The target was the DUF1127 domain-containing protein from Starkeya novella.

Target sequence: MHTPTTIPPLTPRPAPAAERATERRRVDRENATRLARTYDERLQVMAKDVEHILARQDSVTPDDLATLGWTSAEIVEMSPEALNIVRARATRHAH

Starting nanobody, numbered sequentially along its chain: QVQLQESGGGLVQPGGSLRLSCAASGTSSNLFELGWYRQAPGKERELVASIDFTGKTDYAESVEGRFTISRDNVKNTLYLQMNSLKPEDTAMYYCRDLVSRSWGQGTQVTVSS

Backbone model:
Amino acid sequence: MHTPTTIPPLTPRPAPAAERATERRRVDRENATRLARTYDERLQVMAKDVEHILARQDSVTPDDLATLGWTSAEIVEMSPEALNIVRARATRHAH
Amino acid sequence: QVQLQESGGGLVQPGGSLRLSCAASGTSSNLFELGWYRQAPGKERELVASIDFTGKTDYAESVEGRFTISRDNVKNTLYLQMNSLKPEDTAMYYCRDLVSRSWGQGTQVTVSS
């Protein structure tokens, strides 16, 4: 709701500390559920990106994925599993 | 594109130590995963140790506690420190980029009294 460069809106009265902690935990759980559902979709996209890179060069590097727009945190977190997916697919289609 | 060159092999007595090096060229980027393999006469190549770009390592059971893999990302060089060497460690040692099919030429390690 805030506009980044404008005068901030009025500051609401803060809720008691226990209420704020309870609401924060609830919101955090809901966000974690949504992120977990999209993780598998993002993982498949990264695996496909790795396959695409390997189709045109002999190896893939973290910088190759960064050039495609993956963040360092995503590469650290997701690339081990993405590489395993690509390896498993190559084994299933090997002669 | 990626080229790998091993060095540091030689003849050593049982209980001795050697440090192998593998220089990677043909890329300016850190590689996702590098490893050392070895092949003794009449045997299959086996993975000895691997290290990924975050520094996570893995070792074959036969060398754990005796060998240490490491990398220098500035020099783009992979190392294998081999301590407490045994005659059964005698083999040709190869470095490899585990994401590609690139192999080094190998360096001979011979452990003999």

All structures and binding effects described here were inferred by computation, and none was measured.

The first design carried the binder mutations Asn30Ile, Glu33Trp and Val99Trp and was strongly disfavored by the calculation. Originally, Asn30 grazed the target, Glu33 formed a salt bridge with target Arg87, and Val99 lay against target Val60 and Leu83. The variant could not be placed reliably, perhaps because it lost the charge pair and crowded a small hydrophobic patch.

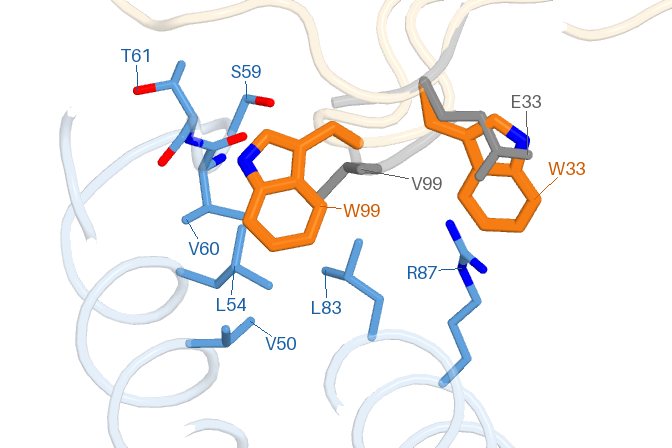
Val99Trp and Glu33Trp on the earlier pose near target Val60, Leu83 and Arg87, with old side chains gray, new ones orange and target residues blue. Dashes in these pictures mark polar contacts in a single prediction; a bond that most other predictions lack is treated as absent in the text.

Ser29Tyr with Leu98Asp, also made from the starting design, was predicted to be very damaging. Binder Ser29 had touched target Thr61 and hydrogen-bonded to target Asp63, while binder Leu98 skimmed target Arg87. No dependable complex emerged, but tyrosine probably held its hydroxyl too far out to replace that of serine.

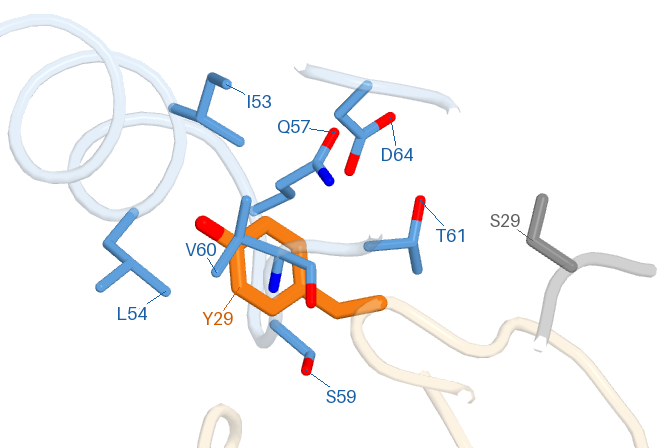
Ser29Tyr, overlaid on the earlier pose, near target Val60, Thr61 and Asp64.

The calculation strongly disfavored Ser29Pro with Asp97Ala. These mutations removed the side chains that hydrogen-bonded to target Asp63 and Ser59, respectively, and left the binding mode uncertain. Proline may also have constrained the CDR1 loop.

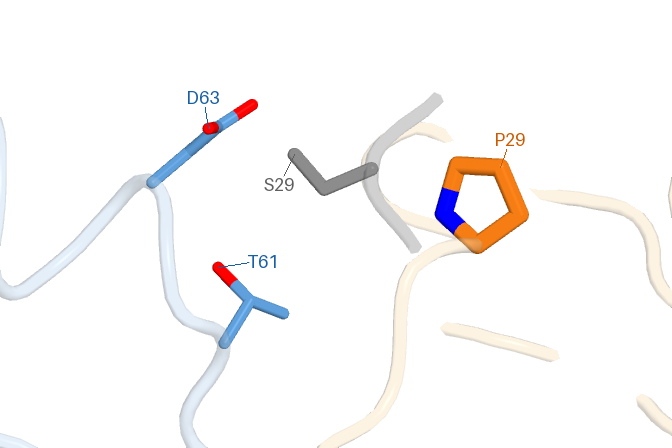
Ser29Pro on the earlier pose, beside target Thr61 and Asp63.

Combining Ser29Phe and Asn30Glu was predicted to be highly damaging. Phenylalanine could not supply the serine's hydrogen bond to target Asp63, and glutamate may have been repelled by that same acidic residue. Without a reliable pose, both explanations remained tentative.

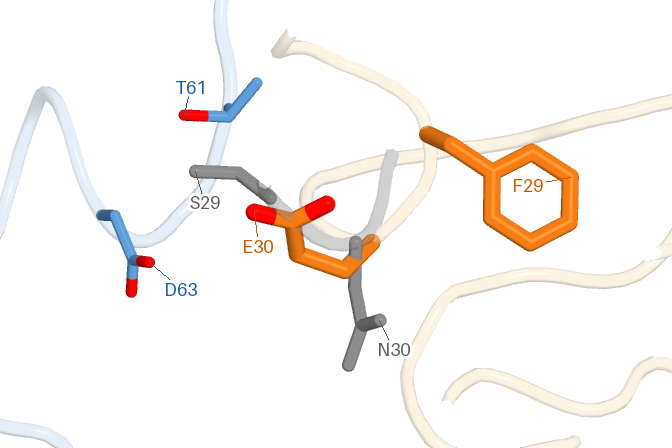
Ser29Phe and Asn30Glu on the earlier pose, with target Thr61 and Asp63.

A design with Phe53Ile, Val99Phe and Ser100Asp was disfavored by the calculation. Binder Phe53 had covered target Pro62, Ile75 and Val76, and binder Ser100 had rested on target Ser59. The new contacts were uncertain, but isoleucine offered less surface, phenylalanine may have overfilled the valine's site, and aspartate added negative charge near target Asp58.

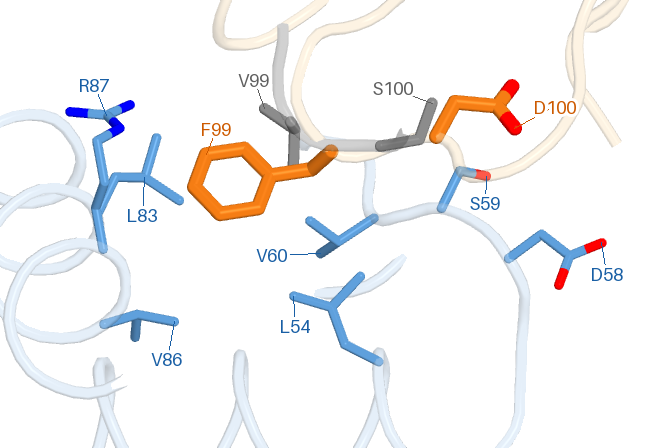
Val99Phe and Ser100Asp near target Asp58, Ser59, Val60 and Leu83.

Glu33Gln and Asp97Asn together were predicted to be severely damaging. The original acids had engaged target Arg87 and Ser59, respectively, and the variant had no well-defined pose. Because the amides kept roughly the same shapes, the result suggested that charge mattered at one or both positions.

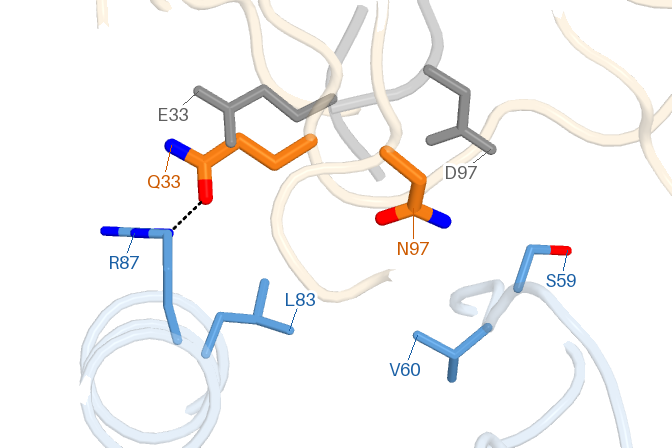
Asp97Asn and Glu33Gln with target Ser59, Val60, Leu83 and Arg87.

The calculation heavily disfavored Phe32Tyr with Leu98Phe. Binder Phe32 had nestled among target Val60, Thr61, Pro62, Leu65, Ile75, Ser79 and Leu83. Burying a hydroxyl in this largely nonpolar pocket may have been costly, although the variant's placement was unresolved and the ring at position 98 could also have contributed.

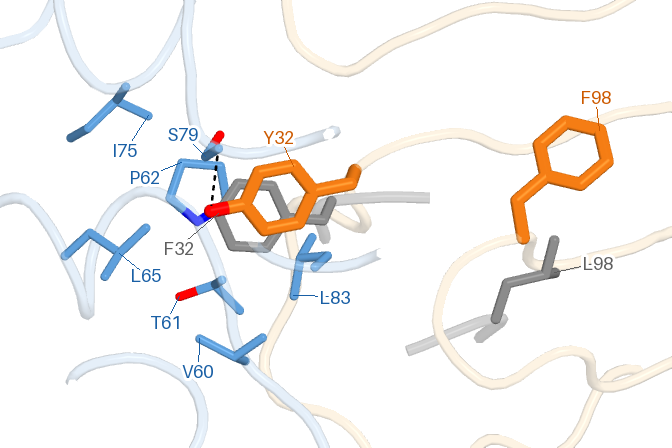
Phe32Tyr and Leu98Phe with target Val60, Pro62, Leu65, Ile75 and Leu83.

Phe53Tyr with Arg101Leu was predicted to be advantageous, and this design became the running best. In CDR2, Tyr53 kept the packing against target Pro62 and Ile75 and added a hydrogen bond to the backbone of target Val76. In CDR3, Leu101 brushed target Arg87, whereas the arginine had made no steady contact. The new bond or the removal of a like charge may have helped, despite the loss of binder Asp97's hydrogen bond to target Ser59.

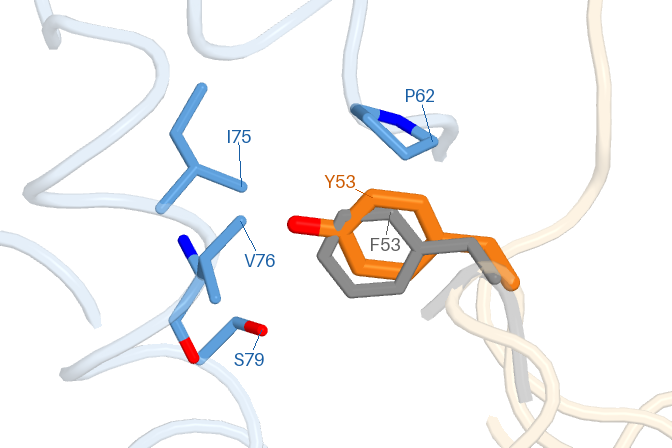
Phe53Tyr beside target Pro62, Ile75, Val76 and Ser79.

Tyr53Phe with Lys56Thr was predicted to be tolerated, with essentially no change, so the running best was retained. Binder Phe53 traded the hydrogen bond for packing against target Val76, and neither residue at binder position 56 engaged the target steadily. This suggested that the tyrosine hydroxyl contributed little.

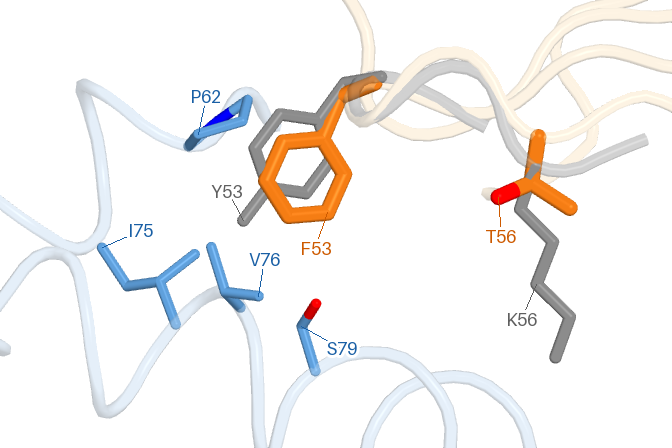
Tyr53Phe and Lys56Thr with target Pro62, Ile75 and Val76.

The combination of Leu31Glu, Phe32Asp and Tyr53Lys was strongly disfavored by the calculation. Binder Leu31 had only skirted target Val60 and Thr61, but both rings had occupied hydrophobic surface around target Pro62 and Ile75. Charged groups are costly to bury, which could explain why no convincing complex was found.

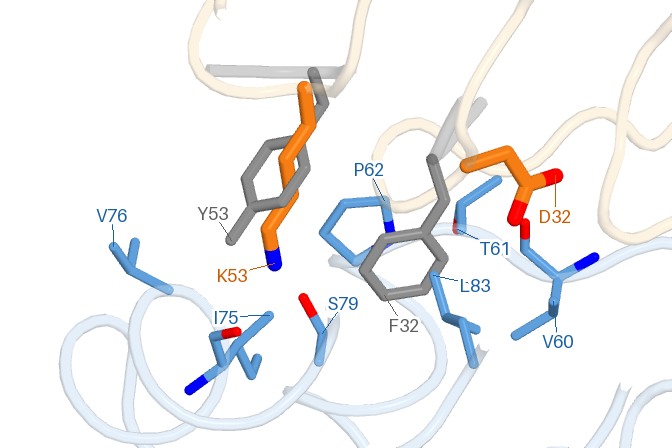
Phe32Asp and Tyr53Lys on the earlier pose, near target Pro62, Ile75 and Leu83.

Ser29Leu, Leu98Phe and Ser100Gly were jointly predicted to be very damaging. In the running best, Ser29 hydrogen-bonded to target Asp63, the Leu98 backbone bonded to target Arg87, and Ser100 lightly touched target Leu54 and Asp58. The variant's pose was uncertain, leaving the missing Ser29 hydroxyl and a reshaped CDR3 as possible causes.

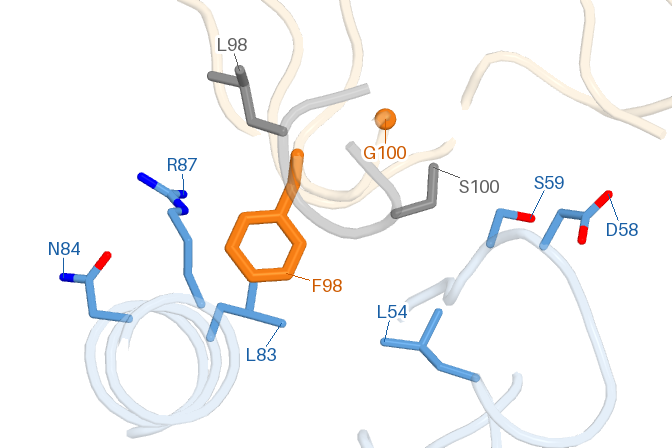
Leu98Phe and Ser100Gly near target Leu54, Asp58, Leu83 and Arg87.

The calculation favored Asp52Phe, Tyr53Phe and Leu101Gly, and all three entered the running best. Binder Asp52 had lacked a steady partner, whereas Phe52 lay against target Ser79, Pro80 and Leu83. Binder Phe53 and Thr54 packed against target Val76, and Gly101 gave up the slight contact with target Arg87. The added hydrophobic coverage at position 52 was the likeliest benefit, although it was not tested alone.

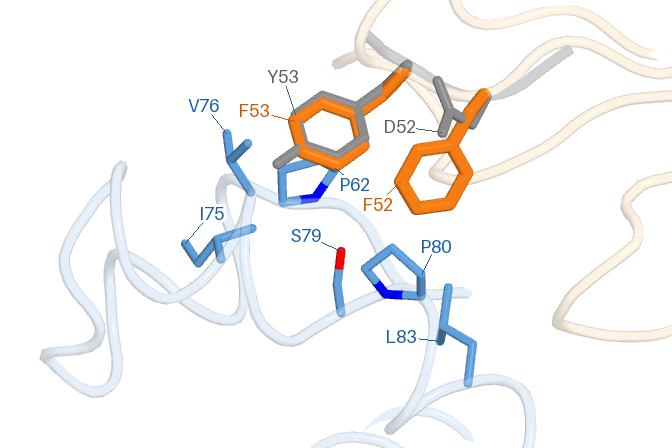
Tyr53Phe and Asp52Phe with target Pro62, Val76, Ser79, Pro80 and Leu83.

Adding Asn30Leu, Thr54Asn and Ser102Tyr was predicted to be highly damaging. Binder Leu30 remained peripheral, and Asn54 lost most of the contact with target Val76. However, binder Tyr102 gained packing and a hydrogen bond with target Asp58, and other contacts formed with target Ser59 and Thr61. The contacts therefore did not explain the result.

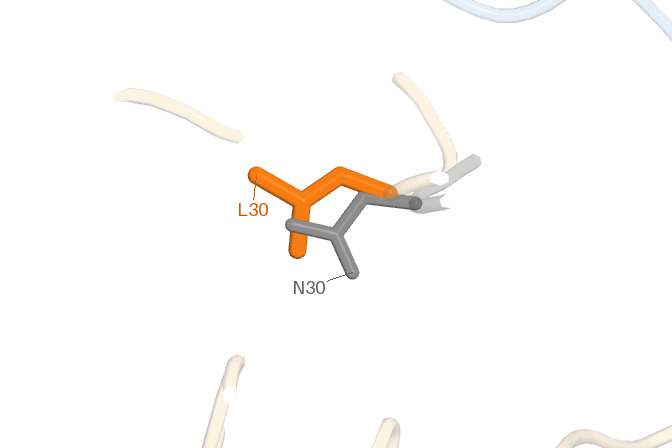
Asn30Leu, with no target residue near enough to be drawn.

Leu31Ile, Phe32Tyr and Ser100Asp together were strongly disfavored by the calculation. Binder Leu31 and Ser100 had made only glancing contacts, while Phe32 filled the pocket. No trustworthy pose was obtained, but a hydroxyl in the pocket and an acid near target Asp58 were again plausible liabilities.

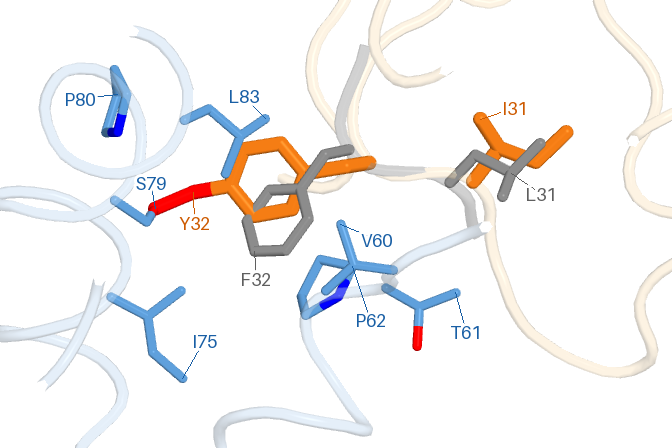
Phe32Tyr and Leu31Ile near target Val60, Thr61, Pro62 and Leu83.

Asn30Ala with Phe53Tyr was favored by the calculation and was carried forward as the running best. Like the asparagine, binder Ala30 only grazed target Thr61 and Pro62, and binder Tyr53 stayed on target Pro62 and Ile75 but no longer on Val76. Binder Gln1 and Ser29 gained packing against target Asp58 and Thr61, respectively. Since the two rings had seemed interchangeable earlier, alanine may have helped CDR1 settle, although its effect was not isolated.

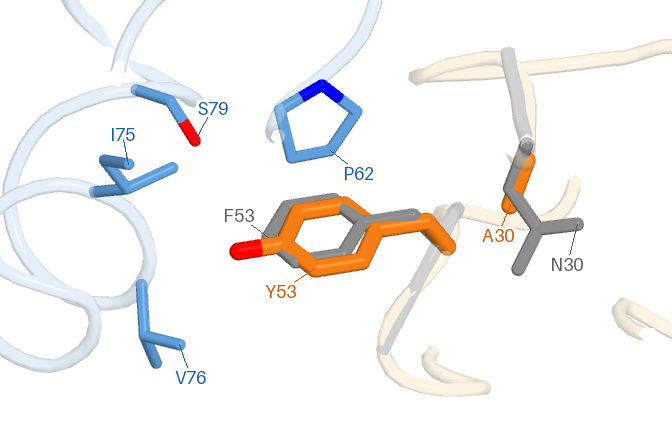
Phe53Tyr and Asn30Ala with target Pro62, Ile75, Val76 and Ser79.

Ala30His with Thr54Phe was predicted to be severely damaging. Both binder positions had sat at the rim, Ala30 near target Thr61 and Pro62 and Thr54 near target Val76. The variant could not be positioned with confidence, and these slight contacts offered no clear explanation.

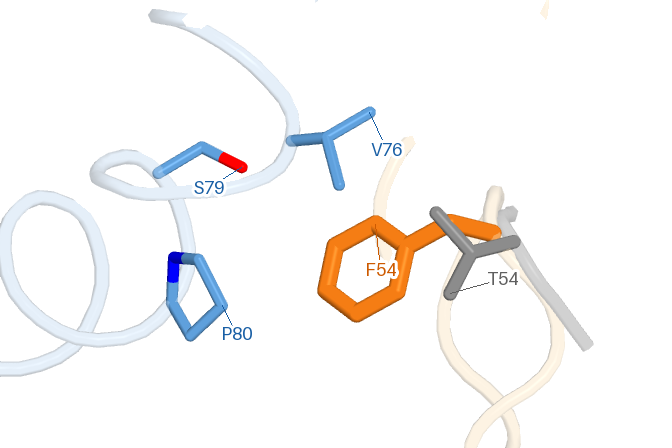
Thr54Phe on the earlier pose, near target Val76, Ser79 and Pro80.

The calculation strongly disfavored Leu31Ile with Phe32Ile. Binder Ile31 stayed marginal, while Ile32 formed a backbone-to-backbone hydrogen bond with target Val60 but no longer reached target Leu65, Ile75 or Ser79. Binder Ser29 also lost its hold on target Asp63. New backbone hydrogen bonds from binder Gln1 and Val2 to target Asp58 apparently could not offset this loss and the underfilled pocket.

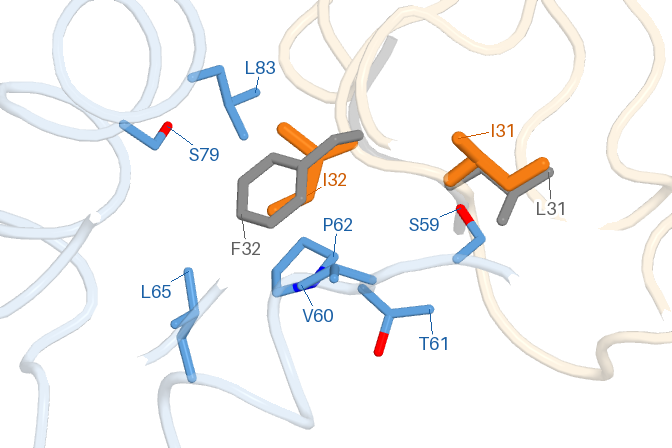
Phe32Ile and Leu31Ile with target Val60, Pro62, Leu65, Ser79 and Leu83.

Pairing Ser29Met with Asp97Thr was predicted to be very damaging. Binder Asp97 no longer had a steady target contact, so loss of the bond from Ser29 to target Asp63 was the more direct explanation. The pose was unresolved, however, and threonine could also have altered CDR3.

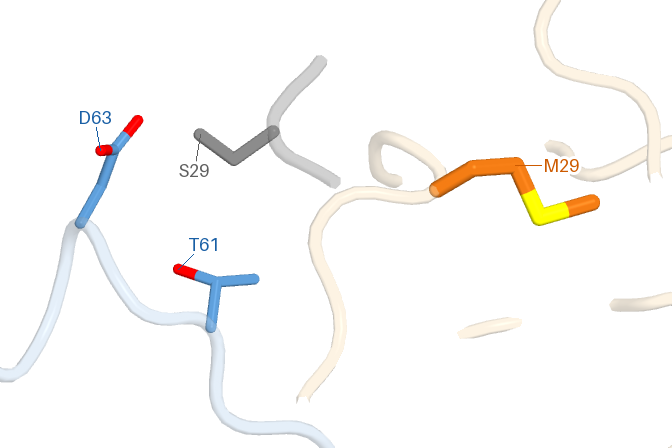
Ser29Met on the earlier pose, beside target Thr61 and Asp63.

A design with Ser29Gln, Phe52Leu and Thr54Met was heavily disfavored by the calculation. Glutamine may have been too long to reproduce the serine's bond to target Asp63, leucine offered less surface to target Pro80 and Leu83, and methionine added bulk near target Val76. No reliable complex was available to distinguish these effects.

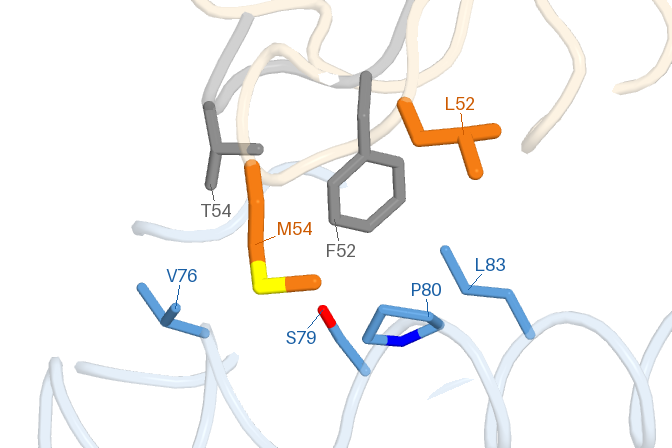
Phe52Leu and Thr54Met on the earlier pose, near target Val76, Ser79, Pro80 and Leu83.

The best design overall carried Asn30Ala, Asp52Phe, Phe53Tyr and Arg101Gly. The calculation strongly favored it over the starting nanobody, and its interface was predicted with confidence.

Final sequence: QVQLQESGGGLVQPGGSLRLSCAASGTSSALFELGWYRQAPGKERELVASIFYTGKTDYAESVEGRFTISRDNVKNTLYLQMNSLKPEDTAMYYCRDLVSGSWGQGTQVTVSS

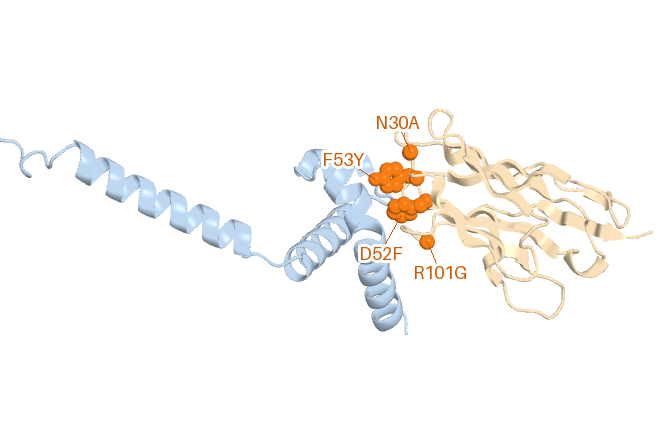
The final complex, with the target pale blue, the binder pale orange and the side chains that differ from the start as orange spheres.

Taken together, the predictions favored an aromatic cluster on the target's hydrophobic surface. It comprised binder Phe32 in the pocket around target Val60, Pro62, Leu65, Ile75 and Leu83, binder Phe52 over target Ser79, Pro80 and Leu83, and tyrosine or phenylalanine at binder position 53 against target Pro62 and Ile75. Around this core, the favored binder kept the short hydroxyl side chain of Ser29 for target Asp63, the charge of Glu33 and the backbone of Leu98 for target Arg87, and the compact Val99 for target Val60 and Leu83. Small residues suited binder positions 30 and 101.

The predictions argued against replacing binder Ser29, Phe32 or Glu33, even conservatively, and against charges in the aromatic cluster, bulky groups at positions 30, 54, 98 and 99, or an acid at position 100. Designs that replaced binder Asp97 were also disfavored, even after its target contact had disappeared. Because every design changed several residues, these preferences were inferred from combinations, and extra contacts at the rim did not by themselves ensure better predicted binding.